Engineer: The target is a DUF3297 family protein from Brevundimonas, and the binder is an antibody Fv.

Target sequence: MTDTLPDRLSVDPDSPFHDAEVLTRDIGVRFKGEEKTNVEEYCVSEGWVRLAVGKRVDRRGKALTVKLQGPVEPYFKQA

Starting design: VH: EVQLQESGPSLVKPSQTLSLTCSVTGDSITDLFASWIRKFPGNKLEYMGYIFDPGDPHYHPSLKSRISITRDTSKNQYYLQLNSVTTEDTATYYCASDFQGVWGAGTTVTVSS VL: DIVLTQSPATLSVTPGDSVSLSCRASQSVSFALHWYQQKSHESPRLLIKYADVLDSGIPSRFSGSGSGTDFTLSINSVETEDFGMYFCQQLYSEPSTFGGGTKLEIK

Structure prediction before any mutation:
Amino acid sequence: MTDTLPDRLSVDPDSPFHDAEVLTRDIGVRFKGEEKTNVEEYCVSEGWVRLAVGKRVDRRGKALTVKLQGPVEPYFKQA
Amino acid sequence: EVQLQESGPSLVKPSQTLSLTCSVTGDSITDLFASWIRKFPGNKLEYMGYIFDPGDPHYHPSLKSRISITRDTSKNQYYLQLNSVTTEDTATYYCASDFQGVWGAGTTVTVSS
Amino acid sequence: DIVLTQSPATLSVTPGDSVSLSCRASQSVSFALHWYQQKSHESPRLLIKYADVLDSGIPSRFSGSGSGTDFTLSINSVETEDFGMYFCQQLYSEPSTFGGGTKLEIK
Repeated sequence: MTDTLPDRLSVDPDSPFHDAEVLTRDIGVRFKGEEKTNVEEYCVSEGWVRLAVGKRVDRRGKALTVKLQGPVEPYFKQA
Repeated sequence: EVQLQESGPSLVKPSQTLSLTCSVTGDSITDLFASWIRKFPGNKLEYMGYIFDPGDPHYHPSLKSRISITRDTSKNQYYLQLNSVTTEDTATYYCASDFQGVWGAGTTVTVSS
Repeated sequence: DIVLTQSPATLSVTPGDSVSLSCRASQSVSFALHWYQQKSHESPRLLIKYADVLDSGIPSRFSGSGSGTDFTLSINSVETEDFGMYFCQQLYSEPSTFGGGTKLEIK
């Protein structure tokens, strides 16, 4: 069990930033100080999140995302 | 920067087909959610549908029986066809890519005898 | 369809006033809500995207807040160029829908 979250993490199993062990943990993400749901990927050092916009899908059938710039704070929800 | 421009007739007779073209510059239409939106007299907006490569178009359920959204990637254009129009289809028609928040100038279409 | 209810329908103010416009959704739209301004004979202009992100080139007197079902567009110190119609749009559920608008007019 790791005590640290990676700088960049993706829920997409095809991503090089996918980490199945970390993703078994309950993870929250604050963006610009507010909790965001539907986070598909984040990067703390580059300061962005990818959020699923809704039910629209891309050409591969995956959730469409928007990349938003700003301060990112990932955390483990259960203490 | 993406720019969209509508073209087509300003007057269509009832029972005819309304055909509009959206010309896109600044990006490929295969990278856009290519949408049609119309504004009725009285300022009500209706999202008519969209097409996104390579998927099939998605239409508003109330229009599904008479609407067609298609595209021509070689011309970087996409199209609206609305069959069997009535005076209730009088509106300003916009092409838009709502993910990018970019709208054309709009074209007013009057359906009248 | 998700219904967006905007209030008030008309808001009469003097330049320099600060105002808030409401958009309420019939069910959650998460963060997927845009705000537009439309002046007479113009196309809609995106102001706020995804509930609270100011679009490029939009004056900082505009801001957005909210999530889920309750959203607010705020204009600090209204300028004469700000009078016109304001619409919200949800992009969460198909079909995408718009609010009925708020008219911001000079008192």

Where is the site?

Analyst: Every structure and effect here is predicted, and none comes from measurement. Numbering is sequential along the heavy chain (HC), light chain (LC) and target.

The site pairs a loop bearing target Arg56 and Arg59 with a hydrophobic patch of target Leu51, Val53, Leu64, Val66 and Leu68. Initially, HC Asp31 and Asp53 form salt bridges with target Arg59, and HC Asp98 with target Arg56. HC Phe33, HC Phe99, LC Phe31 and LC Tyr50 rest on the patch.

Engineer: True or false: compared with the start, LC Ser96Glu changes binding very little.

Analyst: False; predicted binding improves. In CDR-L3, serine only grazes target Arg56, whereas the longer, negatively charged glutamate forms a salt bridge with it. This variant becomes the incumbent, the design on which further edits build.

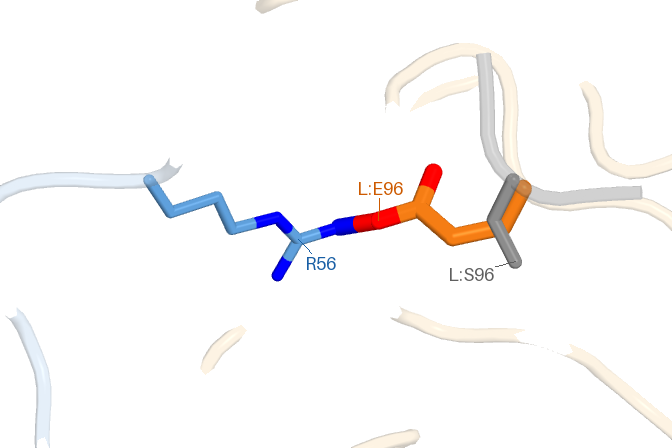
LC Ser96Glu beside target Arg56, with the old side chain gray, the new one orange and the target blue. Only one of the repeated predictions is pictured each time, with dashes for its possible hydrogen bonds; the text counts only contacts that most of the models share.

Engineer: Is binding impaired by HC Asp98Tyr, LC Tyr92Arg and LC Ser93Tyr together?

Analyst: Yes, severely, in the prediction. In the incumbent, HC Asp98 in CDR-H3 pairs with target Arg56. In CDR-L3, LC Tyr92 lies against target Gly54 and Lys55, and LC Ser93 brushes that lysine. The variant cannot be placed reliably. Removing an acid and adding a base may suit this positive loop poorly, but no edit is isolated. The incumbent stays.

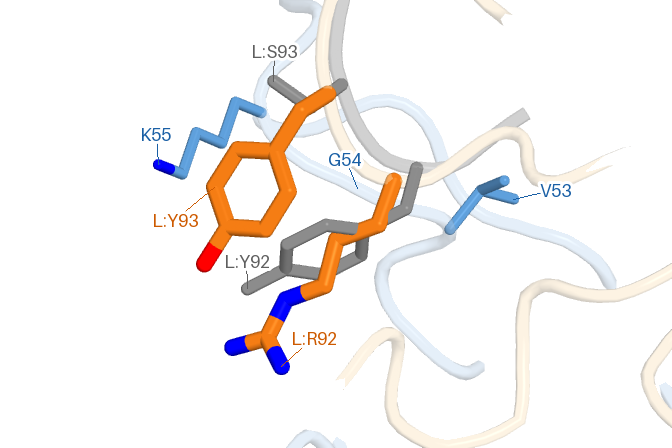
LC Tyr92Arg and Ser93Tyr, overlaid on the earlier pose, with target Val53, Gly54 and Lys55.

Engineer: What do HC Asp56Asn, LC Ala32Val and LC Glu94Tyr do to affinity?

Analyst: They raise predicted affinity, and all are carried forward. LC Val32 in CDR-L1 meets target Val53 as alanine does, but offers more nonpolar surface. LC Tyr94 in CDR-L3 gives up a salt bridge with target Arg56 for a glancing touch, and HC position 56 in CDR-H2 has no lasting contact either way. Elsewhere, HC Asp53 gains packing against target Arg59 while HC Pro54 loses it, and LC Tyr50 leaves target Val53. The contacts do not reveal which edit helps.

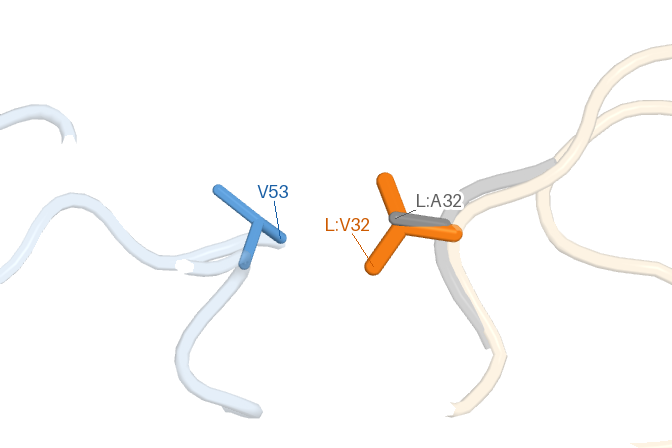
LC Ala32Val beside target Val53.

Engineer: Does the HC Asp53Lys variant bind less or more avidly than the incumbent?

Analyst: Far less avidly, as modelled, so it is dropped. This CDR-H2 aspartate packs against target Arg59 and pairs with its charge. With lysine, no dependable pose emerges, plausibly because attraction turns into repulsion.

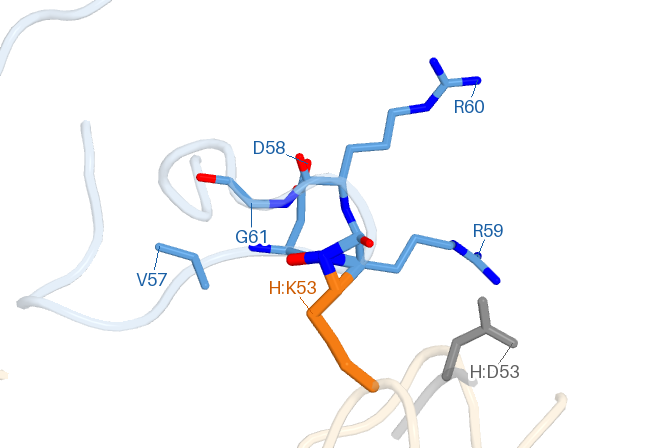
HC Asp53Lys with target Asp58, Arg59 and Arg60.

Engineer: True or false: HC Phe99Arg changes the incumbent's binding very little.

Analyst: False; predicted binding deteriorates. The CDR-H3 phenylalanine lies against target Val53, Arg56 and Leu64. Arginine instead puts a positive charge near target Arg56, so lost packing and repulsion probably both contribute. Phenylalanine stays.

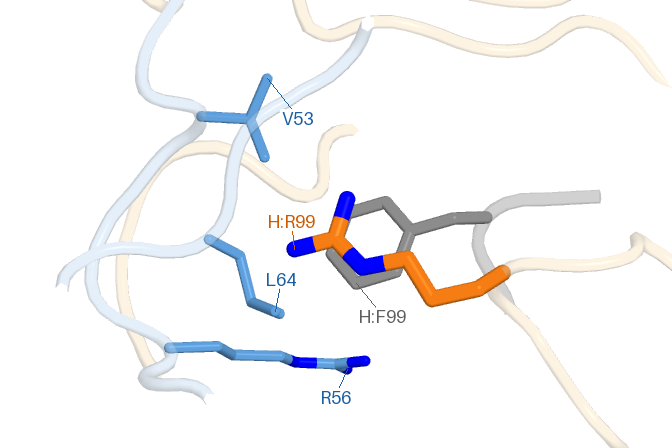
HC Phe99Arg with target Val53, Arg56 and Leu64.

Engineer: Is binding impaired by LC Phe31Tyr?

Analyst: Yes, the computed loss is large. This CDR-L1 ring sits against target Leu51, Val53 and Val66, and the tyrosine variant has no trustworthy placement. Tyrosine adds only a hydroxyl, but burying one without a hydrogen-bond partner is costly, which may be the trouble here. The edit is discarded.

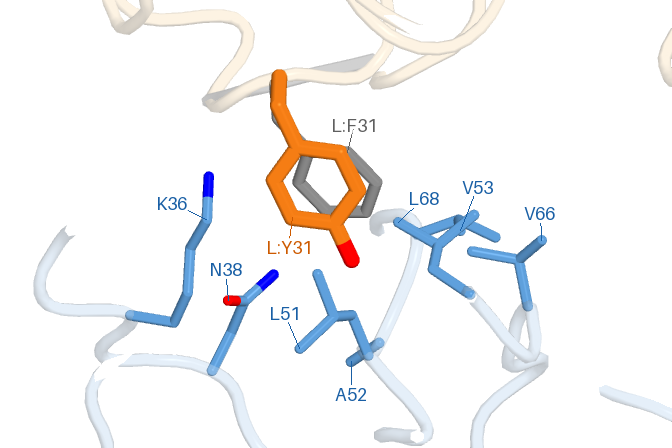
LC Phe31Tyr, overlaid on the earlier pose, with target Leu51, Val53 and Val66.

Engineer: What does LC Phe31Glu do to affinity?

Analyst: It lowers predicted affinity sharply, and the incumbent stands. The ring on the same patch is gone, and the pose is again uncertain. Taken with tyrosine, this suggests that the spot needs a nonpolar side chain, however basic the nearby loop is.

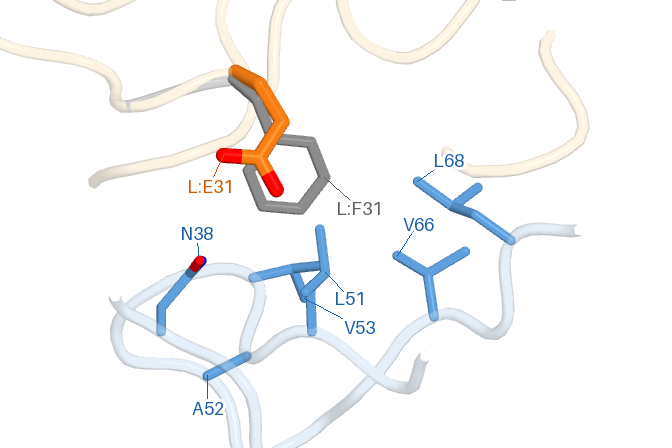
LC Phe31Glu, overlaid on the earlier pose, with target Leu51, Val53 and Val66.

Engineer: Does the LC Ser30Asp variant bind less or more avidly than the incumbent?

Analyst: More avidly, by prediction, and the edit is kept. Serine in CDR-L1 hardly reaches target Asn38, while aspartate hydrogen-bonds to it, a carboxylate being a good acceptor. HC Phe52 also gains packing against target Arg59.

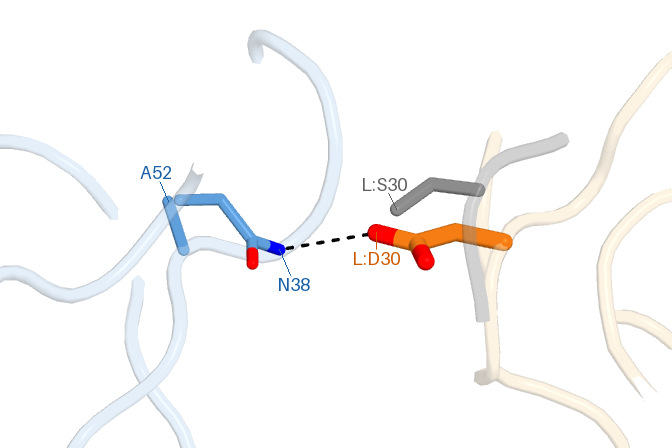
LC Ser30Asp with target Asn38 and Ala52.

Engineer: True or false: LC Glu96Ser changes the incumbent's binding very little.

Analyst: False; modelled binding deteriorates greatly. Restoring serine removes the salt bridge to target Arg56, leaves this position without a stable contact, and comes with a different pose. The glutamate appears to anchor the binder, and it stays.

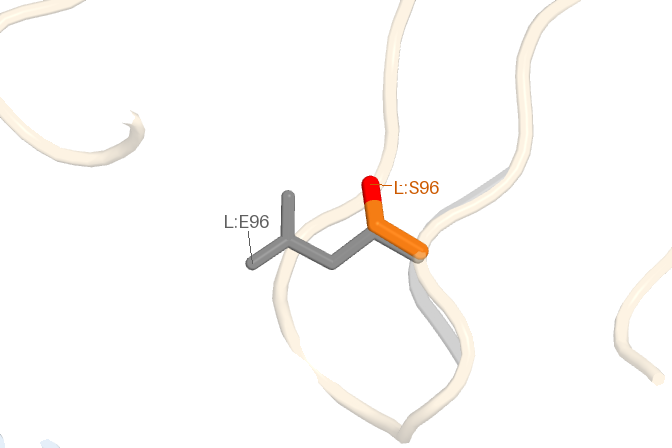
LC Glu96Ser, with the old binder overlaid on the new pose.

Engineer: Is binding impaired by HC Tyr50Asp, LC Tyr50Val and LC Leu91Gly?

Analyst: Yes, it is predicted to be badly impaired. Beforehand, HC Tyr50 in CDR-H2 skims target Arg56, LC Tyr50 in CDR-L2 covers target Val66 and Leu68, and LC Leu91 in CDR-L3 makes a backbone hydrogen bond to target Arg56. Afterwards, no convincing pose remains. Valine may cover less and glycine may loosen its loop, but this trial cannot separate the effects. None is kept.

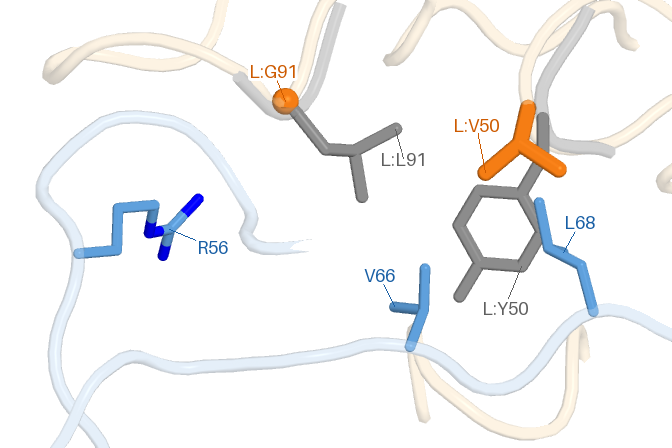
LC Tyr50Val and Leu91Gly, overlaid on the earlier pose, with target Arg56, Val66 and Leu68.

Engineer: What does LC Tyr92Ser do to affinity?

Analyst: Nothing meaningful; predicted affinity holds steady. Tyrosine rests on target Gly54, whereas serine only brushes Gly54 and Lys55, and HC Phe52 loses its packing against target Arg59. These contacts seem dispensable, but without a gain the incumbent keeps tyrosine.

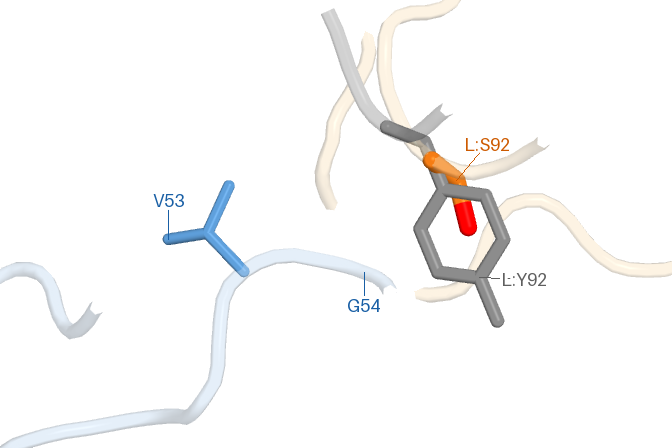
LC Tyr92Ser with target Val53 and Gly54.

Engineer: With HC Tyr50Met, LC Tyr50Arg and LC Val53Ile, does the variant bind less or more avidly?

Analyst: Much less avidly, as computed, so the incumbent remains. The edits alter light contacts, from HC Tyr50 to target Arg56 and from LC Val53 in CDR-L2 to target Leu68, and replace the ring over target Val66 and Leu68. The resulting pose is unreliable. Arginine on that hydrophobic surface is a plausible cause, though not an isolated one.

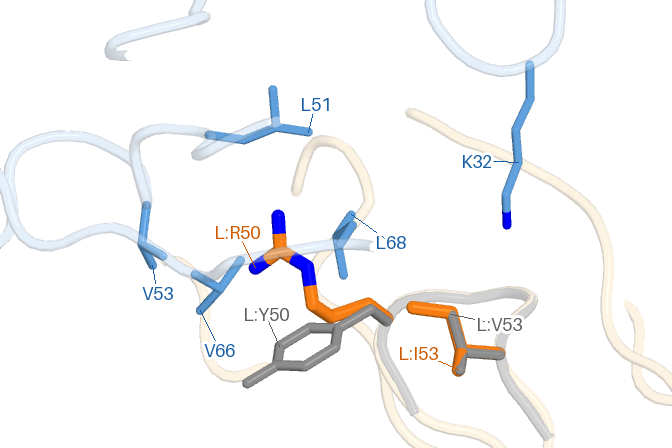
LC Tyr50Arg and Val53Ile, overlaid on the earlier pose, with target Lys32, Val66 and Leu68.

Engineer: True or false: HC Asp53Glu, LC Tyr50His and LC Leu91Asn together change binding very little.

Analyst: False; predicted binding falls steeply, and all are dropped. The original residues supply a salt bridge to target Arg59, packing against target Val66 and Leu68, and the backbone bond to target Arg56. Glutamate keeps the charge but lengthens the reach, and the other edits add polarity. With no credible pose, the cause stays unresolved.

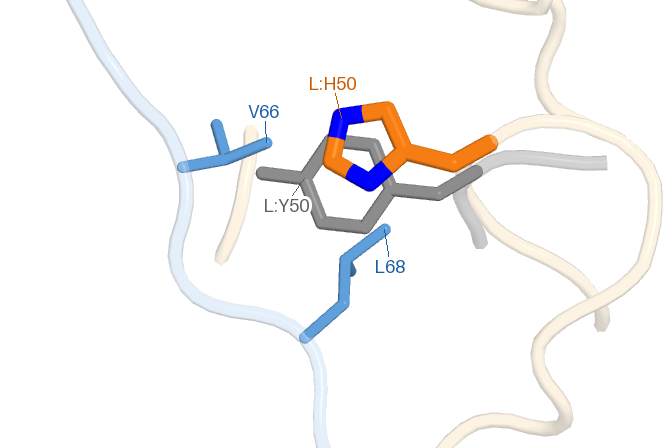
LC Tyr50His, overlaid on the earlier pose, with target Val66 and Leu68.

Engineer: Is binding impaired by HC Asp31Gly?

Analyst: Yes, heavily, according to the prediction. This CDR-H1 aspartate forms a salt bridge with target Arg59, and the glycine variant cannot be positioned with confidence. Losing the charge pair probably matters, and extra backbone flexibility may too. Aspartate stays.

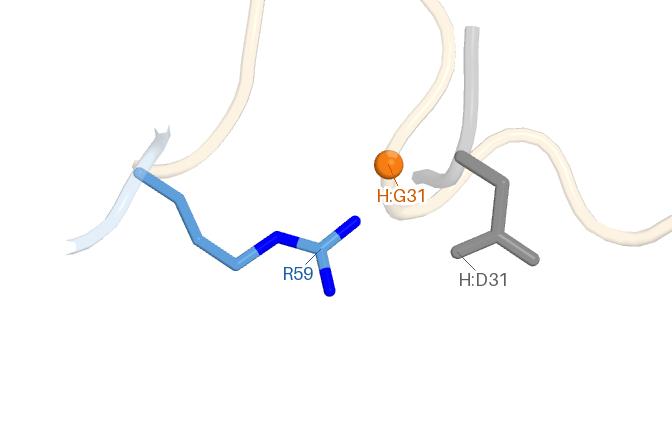
HC Asp31Gly, overlaid on the earlier pose, with target Arg59.

Engineer: What does LC Asp30Lys do to affinity?

Analyst: It greatly lowers expected affinity and is not kept. Lysine trades the hydrogen bond to target Asn38 for one to target Thr37. Since aspartate outperforms both serine and lysine, a short acceptor facing Asn38 seems to suit this position.

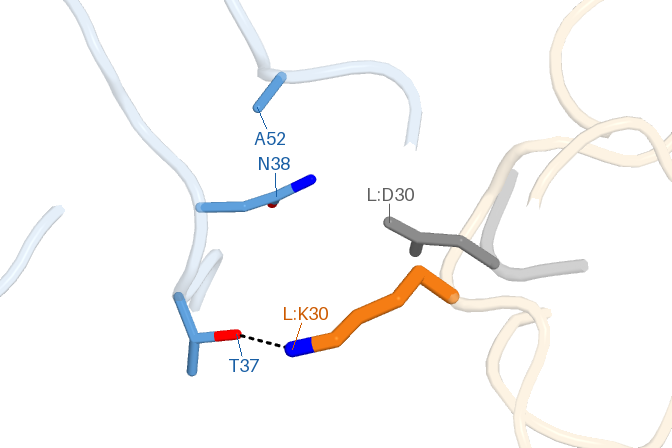
LC Asp30Lys with target Thr37, Asn38 and Ala52.

Engineer: Does the HC Phe52Leu variant bind less or more avidly than the incumbent?

Analyst: More avidly, in the prediction, and it becomes the incumbent. In CDR-H2, leucine lies against target Asp58 and Arg59 just as phenylalanine does, while LC Tyr92 gains packing against target Val53. The smaller side chain may let the loop settle better, though the contacts alone do not explain the gain.

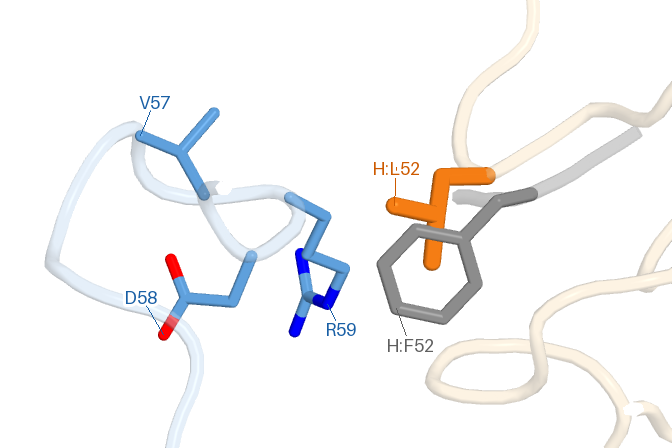
HC Phe52Leu with target Val57, Asp58 and Arg59.

Engineer: Which design is best overall?

Analyst: The one carrying HC Phe52Leu and Asp56Asn with LC Ser30Asp, Ala32Val, Glu94Tyr and Ser96Glu. It is predicted to bind far better than the start, with a confidently modelled interface.

Final design: VH: EVQLQESGPSLVKPSQTLSLTCSVTGDSITDLFASWIRKFPGNKLEYMGYILDPGNPHYHPSLKSRISITRDTSKNQYYLQLNSVTTEDTATYYCASDFQGVWGAGTTVTVSS VL: DIVLTQSPATLSVTPGDSVSLSCRASQSVDFVLHWYQQKSHESPRLLIKYADVLDSGIPSRFSGSGSGTDFTLSINSVETEDFGMYFCQQLYSYPETFGGGTKLEIK

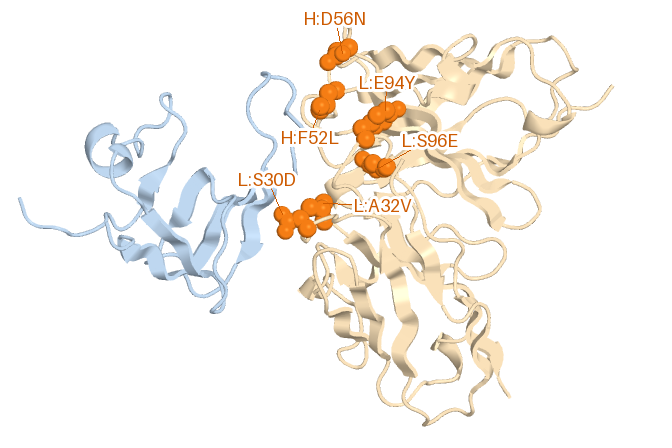
The whole final complex, with the target pale blue, the binder pale orange and side chains that differ from the start as orange spheres.

Engineer: What does this target want from a binder?

Analyst: The predictions favor acids facing its arginines: LC Glu96 for target Arg56 and HC Asp31 for target Arg59. HC Asp53 is also worth keeping, although its salt bridge is not among the final contacts. On the hydrophobic patch they favor phenylalanine at LC 31 and HC 99, with LC Val32 and Tyr50 supported only by combined edits. They also favor aspartate at LC 30 for target Asn38, and leucine at HC 52 against target Asp58 and Arg59, while LC 92 tolerates serine.

They argue against positive charges at HC 53, HC 99 and LC 30, against polar groups at LC 31, and against removing the acid at HC 31 or LC 96.